This site on an RNA-binding protein from Bacillota poses a problem of mixed chemistry. Its strands and loops expose aromatic and aliphatic side chains among acids, bases and backbone groups, so a binder must cover the greasy surfaces while finding partners for the polar atoms it takes out of water.

Target: MESSLKIGQLVCSKRGRDRGRFYLVLEIINETFVYLVDGEKRRMENPKPKNVKHLKAYPMVAENLASQWEAGQYSGNSEIRRVIAEFKQTLLNQESETRG

Starting design, an 88-residue helical minibinder: SKEFLRRFKIILKAIRGKISGKEVQEAIKKASPEQREELIELLEQAEESQEEAVEILKKDPSQKEKSIQIYEDRVNAIKELINEIKSQ

The predicted pose of the binder on its target:
Amino acid sequence: MESSLKIGQLVCSKRGRDRGRFYLVLEIINETFVYLVDGEKRRMENPKPKNVKHLKAYPMVAENLASQWEAGQYSGNSEIRRVIAEFKQTLLNQESETRG
Amino acid sequence: SKEFLRRFKIILKAIRGKISGKEVQEAIKKASPEQREELIELLEQAEESQEEAVEILKKDPSQKEKSIQIYEDRVNAIKELINEIKSQ
Repeated sequence: MESSLKIGQLVCSKRGRDRGRFYLVLEIINETFVYLVDGEKRRMENPKPKNVKHLKAYPMVAENLASQWEAGQYSGNSEIRRVIAEFKQTLLNQESETRG
Repeated sequence: SKEFLRRFKIILKAIRGKISGKEVQEAIKKASPEQREELIELLEQAEESQEEAVEILKKDPSQKEKSIQIYEDRVNAIKELINEIKSQ
């Protein structure tokens, strides 16, 4: 987790008022801080800066969104919300399979 | 709508320092008074988000002044844009 996050990576907040909320990494400020978006309260115009140590990282990376953002392009809020929902569903499916 | 999405693109370019003064001026001239108010609200949200980053970076003693300056420049550019829209 503490190695380095990637643009487009799924993370979940471990701390603060937004604990439990999922985001995608929009921008890496430095090794300690990143900007986050969820397509809802935190959008591309008002991303949330957060310390990486307050985040749980997941292996999923939104490759298409990451490519757009690295190119300096805008992405729609509904696409961001849809990708997060899909990733969360994947986590729920994995959890259901292990409970069997 | 398409016009609302166009306003988003202008805001994103301004935040990243890539927007030209000509694109900004054209967008402002075409906006209705109602659209200008919506744009100001979006820009104020963007300003707050960039100010959050400036504050976090300033509290970290390992941060280089050049890195902080990037976000300070974004805040100032957004403030100037808001003032320009309000002066219409």

Nothing here is assayed: all structures and effects on binding are a model's predictions. Each design makes substitutions in the incumbent, the best binder so far, and they carry forward only where stated.

## Design 1: Y71R

Binder Tyr71, on helix 4, hydrogen-bonds to target Glu27 and rests against Ile29 and Tyr35. The binder bearing Y71R is predicted to stick far worse than the incumbent. It has no reliable placement, plausibly because a flexible cation replaces the ring's packing poorly.

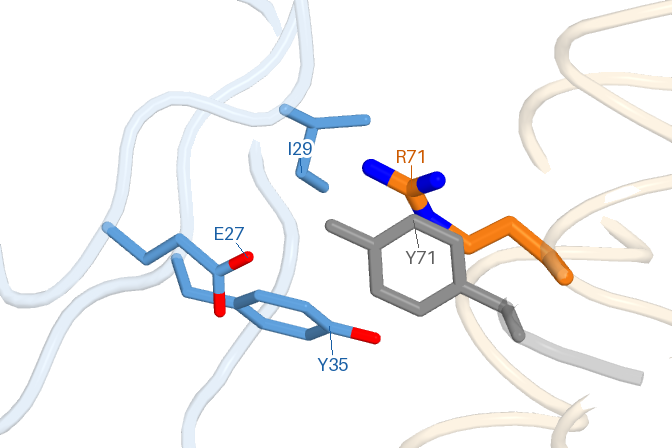
Y71R, with the old side chain gray, the new one orange, and target Glu27, Ile29 and Tyr35 blue. Dashes in these pictures mark polar contacts in a single prediction; the discussion ignores those that don't recur across predictions.

## Design 2: Q50E

Binder Gln50, on helix 3, only grazes target Tyr35. The Q50E variant binds more tightly in the model and becomes the incumbent. Glu50 hydrogen-bonds to Tyr35, probably because carboxylate is the stronger acceptor, and binder Ala46 gains a backbone-to-backbone bond with target Glu45.

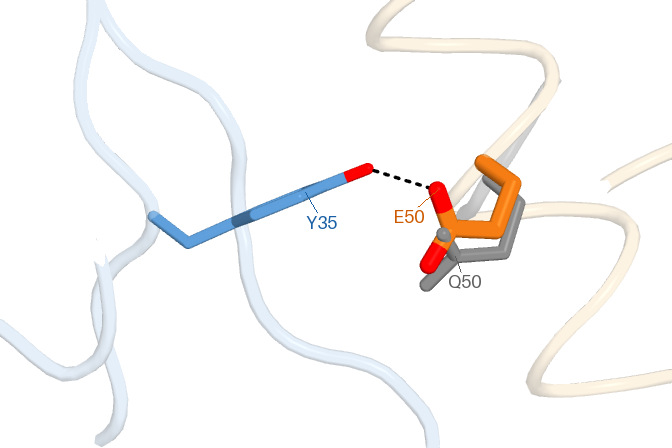
Q50E beside target Tyr35.

## Design 3: I56L

Binder Ile56, on helix 3, lies against target Phe33 and Pro49. Predicted affinity goes up with I56L, which is kept. Leucine has the same partners and may simply fit them better. Binder Glu50 gains packing with target Tyr35, while binder Leu57 and Tyr71 lose target Ile29 and Tyr35, respectively.

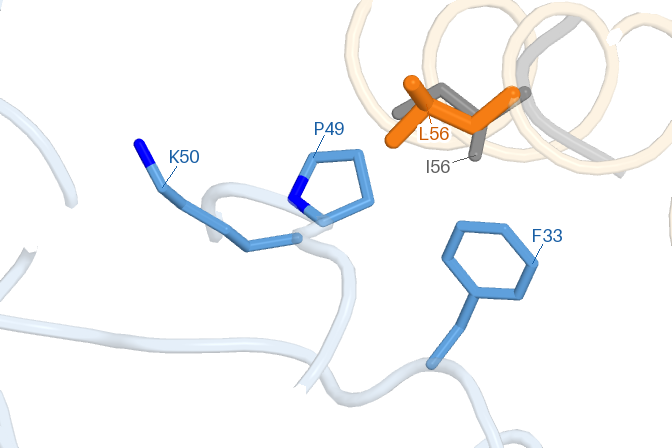
I56L with target Phe33, Pro49 and Lys50.

## Design 4: S49L+A53S+R74Y

Binder Ser49 bonds to the target backbone at Asn46 and Pro47. Binder Ala53 touches target Tyr35 and Pro49, and Arg74, on helix 4, pairs with target Glu27. It would seem that these substitutions leave predicted affinity far lower. No dependable pose emerges. Lost polar bonds or crowding at 49 could be responsible, but neither is isolated.

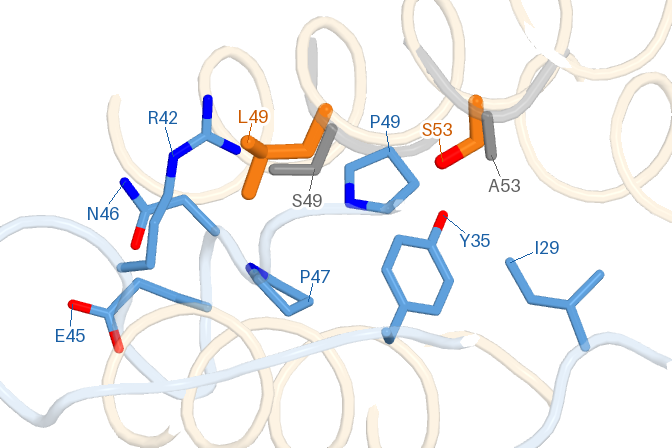
S49L and A53S laid onto the earlier pose, near target Tyr35, Asn46, Pro47 and Pro49.

## Design 5: R6K+I10N+Q45R+E50Y

Binder Arg6 and Ile10, on helix 1, make no lasting target contact; Gln45 and Glu50 hydrogen-bond to target Arg43 and Tyr35, respectively. Computed binding strength seems far lower than the incumbent's. Arg45 pairs with target Glu45 but approaches the like-charged Arg43, and Tyr50 keeps packing without the hydrogen bond. Either may cost binding, as may asparagine in a helix.

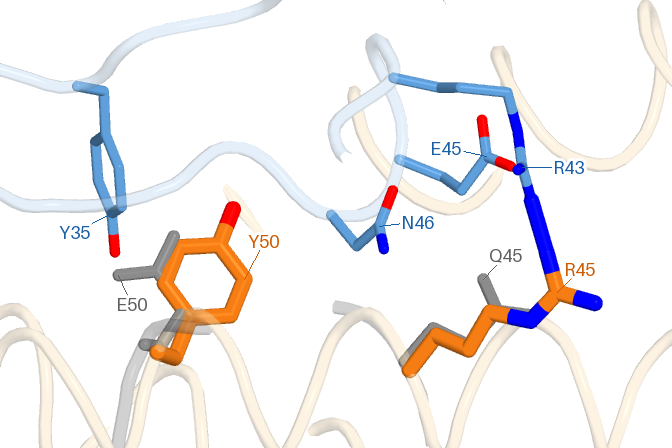
Q45R and E50Y with target Tyr35, Arg43 and Glu45.

## Design 6: Q63I

Binder Gln63, in a loop, hydrogen-bonds to target Asn30 and touches Phe33. If Q63I is introduced, binding is expected to weaken greatly. Isoleucine retains only the Phe33 contact, suggesting that the amide's hydrogen bond matters.

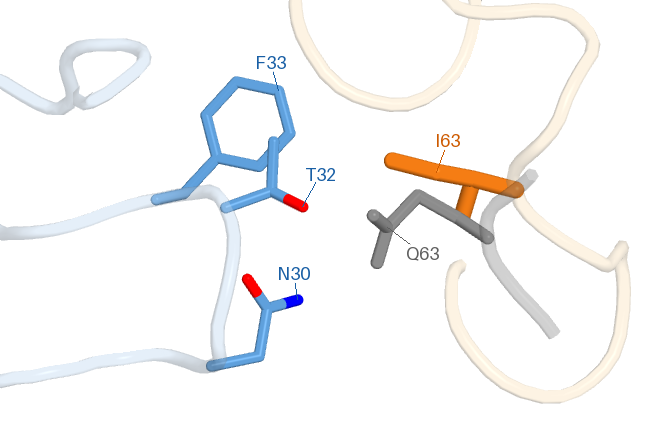
Q63I with target Asn30, Thr32 and Phe33.

## Design 7: L57M

Binder Leu57, on helix 3, leans on target Phe33. The binder bearing L57M is predicted to hold about as well as the incumbent, which stays. Methionine also reaches target Ile29, without evident benefit.

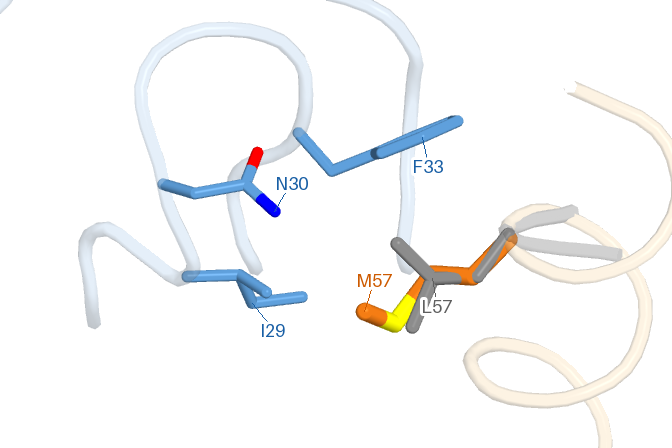
L57M with target Ile29, Asn30 and Phe33.

## Design 8: L42A+E52D+L56D+Y71F

Binder Leu42 touches target Glu45, and binder Glu52 pairs with target Arg42. Leu56 covers target Phe33 and Pro49, while Tyr71 meets target Ile29. The variant is modelled to bind far less tightly, with no trustworthy pose. Placing Asp56 against a nonpolar patch is one likely cost among several.

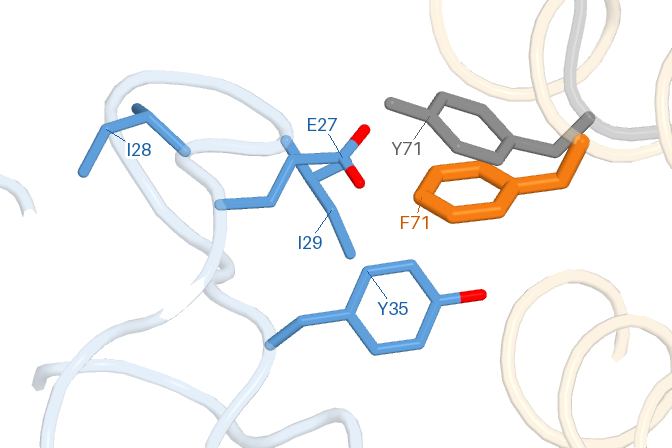
Y71F laid onto the earlier pose, near target Glu27, Ile29 and Tyr35.

## Design 9: A46R

Binder Ala46, on helix 3, meets target Glu45 backbone to backbone. Predicted affinity is flat with A46R, and the incumbent stands. Arginine keeps that bond and, on the target, adds a Glu27 salt bridge, a bond to the Met44 backbone and packing against Glu45 and Pro47. Desolvating and ordering it may offset these gains.

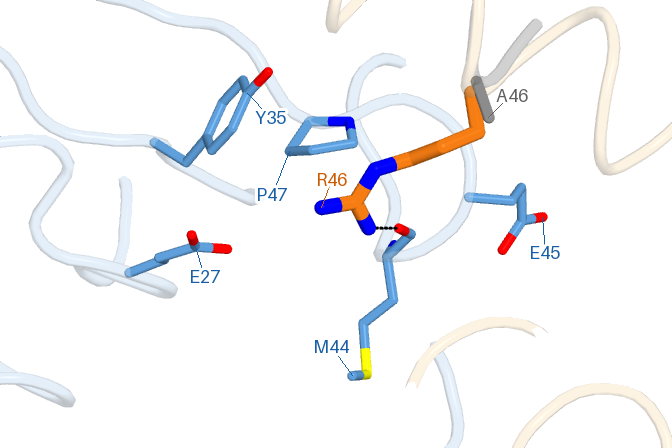
A46R with target Glu27, Met44, Glu45 and Pro47.

## Design 10: A53L

Binder Ala53, on helix 3, sits against target Tyr35 and Pro49. A53L appears to leave computed affinity where it was, so the incumbent remains. Leucine extends to target Ile29 and Phe33 as well; the contacts do not explain why this brings no clear gain.

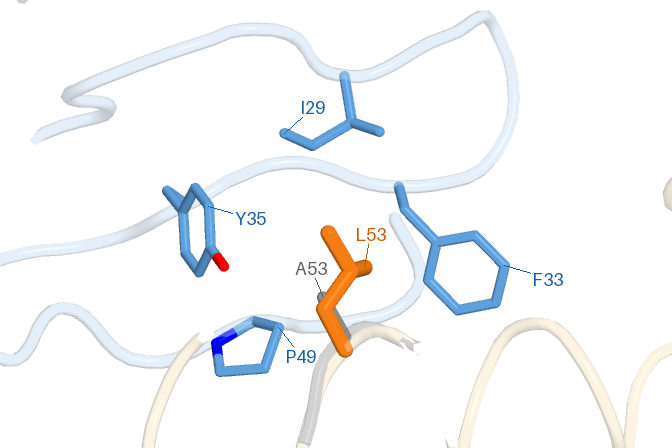
A53L among target Ile29, Phe33, Tyr35 and Pro49.

## Design 11: K9E

Binder Lys9, on helix 1, has no persistent target contact in the incumbent. Modelled binding strength for K9E seems level, and it is not adopted. Glutamate rests against target Tyr74, perhaps too modest a contact to matter alone.

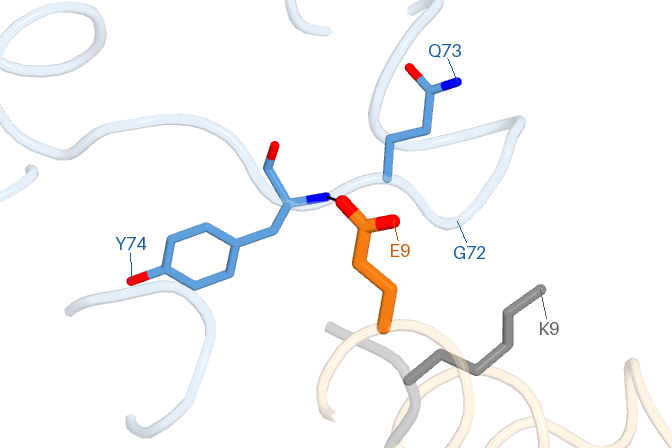
K9E near target Gly72, Gln73 and Tyr74.

## Design 12: A14M+S49A+E50Y+E52R

Binder Ala14 has no stable target partner. Ser49 bonds to the target backbone, Glu50 to target Tyr35, and Glu52 to target Arg42. With these substitutions, binding is expected to weaken sharply, and the pose is uncertain. Deleting the serine hydroxyl and setting a cation opposite Arg42 are plausible, unseparated causes.

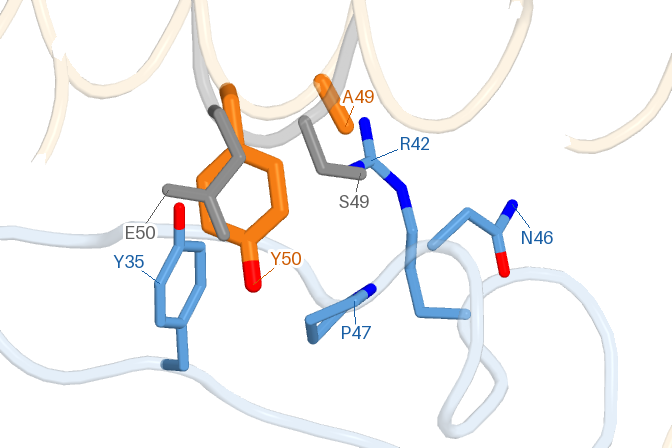
S49A and E50Y laid onto the earlier pose, near target Tyr35, Arg42, Asn46 and Pro47.

## Design 13: K9E+A46R+A53L

Binder Lys9 lacks a regular partner, Ala46 bonds to target Glu45, and Ala53 touches target Tyr35 and Pro49. The binder bearing all three substitutions is predicted to stick better and becomes the incumbent. Arg46 and Leu53 repeat their earlier contacts, while Glu9 now also touches target Gln73 and bonds to the Tyr74 backbone. Binder Gln45 gains packing with target Glu45. Individually negligible gains may add up or reinforce one another.

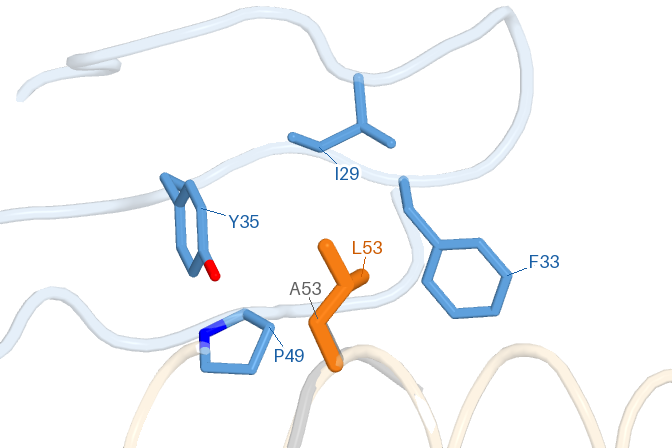
A53L in the combined variant, with target Ile29, Phe33, Tyr35 and Pro49.

## Design 14: F4V+I11M+E51K+L57M

Binder Phe4, Ile11 and Glu51 have no sustained target contact; Leu57 touches target Phe33. This variant is computed to bind more tightly and takes over as incumbent. Met57 still touches Phe33, and the others gain no partners. The contacts do not explain the improvement, which may arise within the binder.

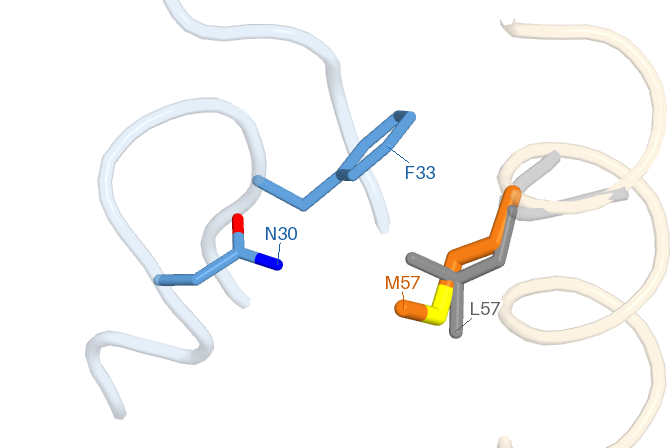
L57M with target Asn30 and Phe33.

## Design 15: L5I

Binder Leu5, on helix 1, lies against target Tyr74. Predicted affinity is essentially unchanged by L5I, so leucine stays. Isoleucine keeps the contact, suggesting that either shape serves.

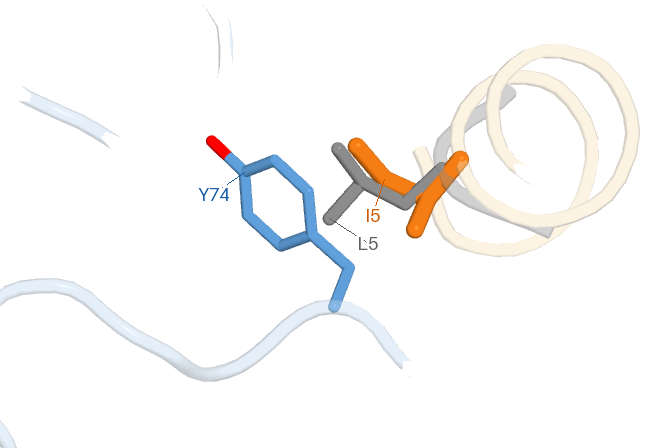
L5I beside target Tyr74.

## Design 16: Q63D

Binder Gln63 now hydrogen-bonds to target Asn30 and Thr32 and touches Phe33. It would seem that Q63D leaves modelled affinity lower. Aspartate holds none of these contacts, probably because it is shorter and lacks the amide's donor.

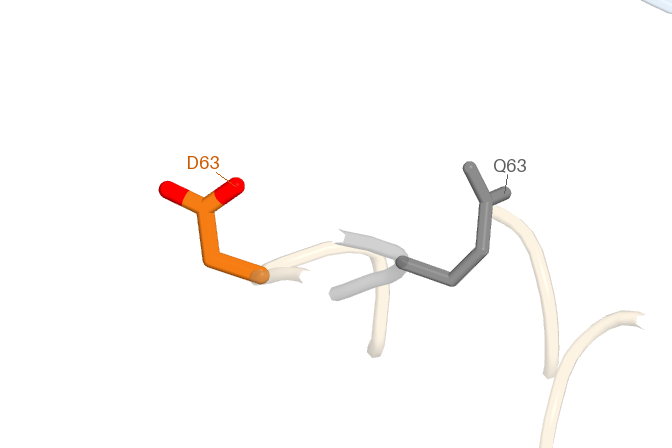
Q63D, with the old binder laid onto the new pose and no target residue close enough to draw.

## Design 17: S67T

Binder Ser67, on helix 4, makes no consistent target contact. Predicted binding strength for S67T seems level with the incumbent's, and serine is retained. Threonine just brushes target Asn30, apparently too lightly to count.

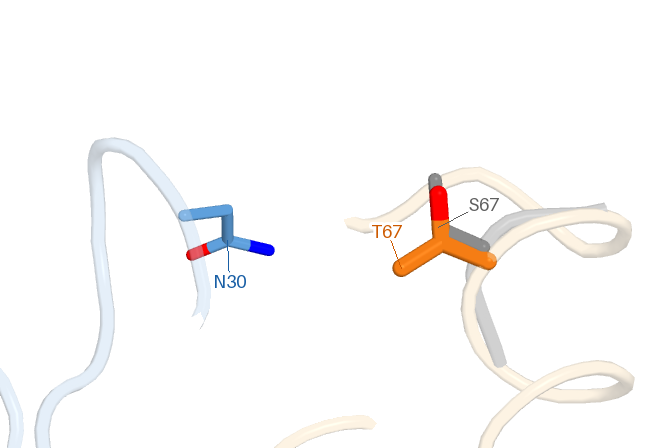
S67T near target Asn30.

## Design 18: L5R+F8Q+E9D+Y71N

Binder Leu5, Phe8 and Glu9 gather around target Tyr74, while Tyr71 touches target Ile29 and bonds to its backbone. If these substitutions are introduced, binding is predicted to weaken. Tyr74 stays engaged, and binder Arg5 and Arg16 gain bonds to the target backbone at Tyr74 and Trp69. However, Gln8 loses target Glu45, Asp9 loses its packing, and Asn71 scarcely reaches Ile29. The lost packing may outweigh the new bonds.

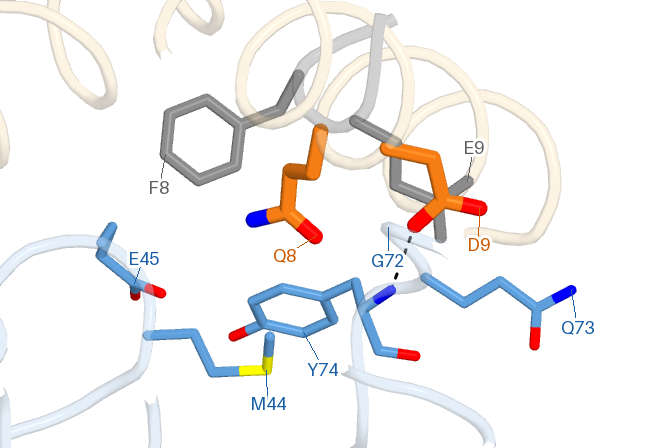
E9D and F8Q with target Glu45, Gln73 and Tyr74.

## What the target wants

Design 14 is the best overall, predicted to bind far better than the start. It carries F4V+K9E+I11M+A46R+Q50E+E51K+A53L+I56L+L57M.

Final sequence: SKEVLRRFEIMLKAIRGKISGKEVQEAIKKASPEQREELIELLEQREESEKELVELMKKDPSQKEKSIQIYEDRVNAIKELINEIKSQ

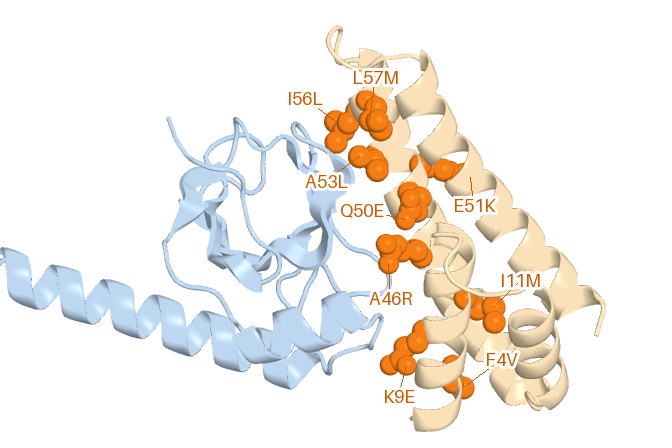
The final complex, with the target pale blue, the binder pale orange and side chains that differ from the start as orange spheres.

The predictions favor nonpolar side chains at binder positions 53, 56 and 57 over the target patch of Ile29, Phe33, Tyr35 and Pro49, with leucine preferred to isoleucine at 56. Binder Tyr71 flanks this patch, and hydrophobic residues at 5 and 8 cover target Tyr74.

Around this packing, they favor matched polar groups: binder Glu50 for target Tyr35, and Gln63 for target Asn30 and Thr32. The best model also keeps a small Ser49 against the target backbone, Gln45 by target Arg43, Glu52 by target Arg42 and Arg74 by target Glu27, though none is tested alone. Binder Glu9, Arg46 and Leu53 help together, with no clear gain singly.

The predictions argue against arginine at 71 and against giving up the amide at 63. Less certainly, they warn against charge on the nonpolar patch, bulk at 49, and cations facing target Arg42 or Arg43.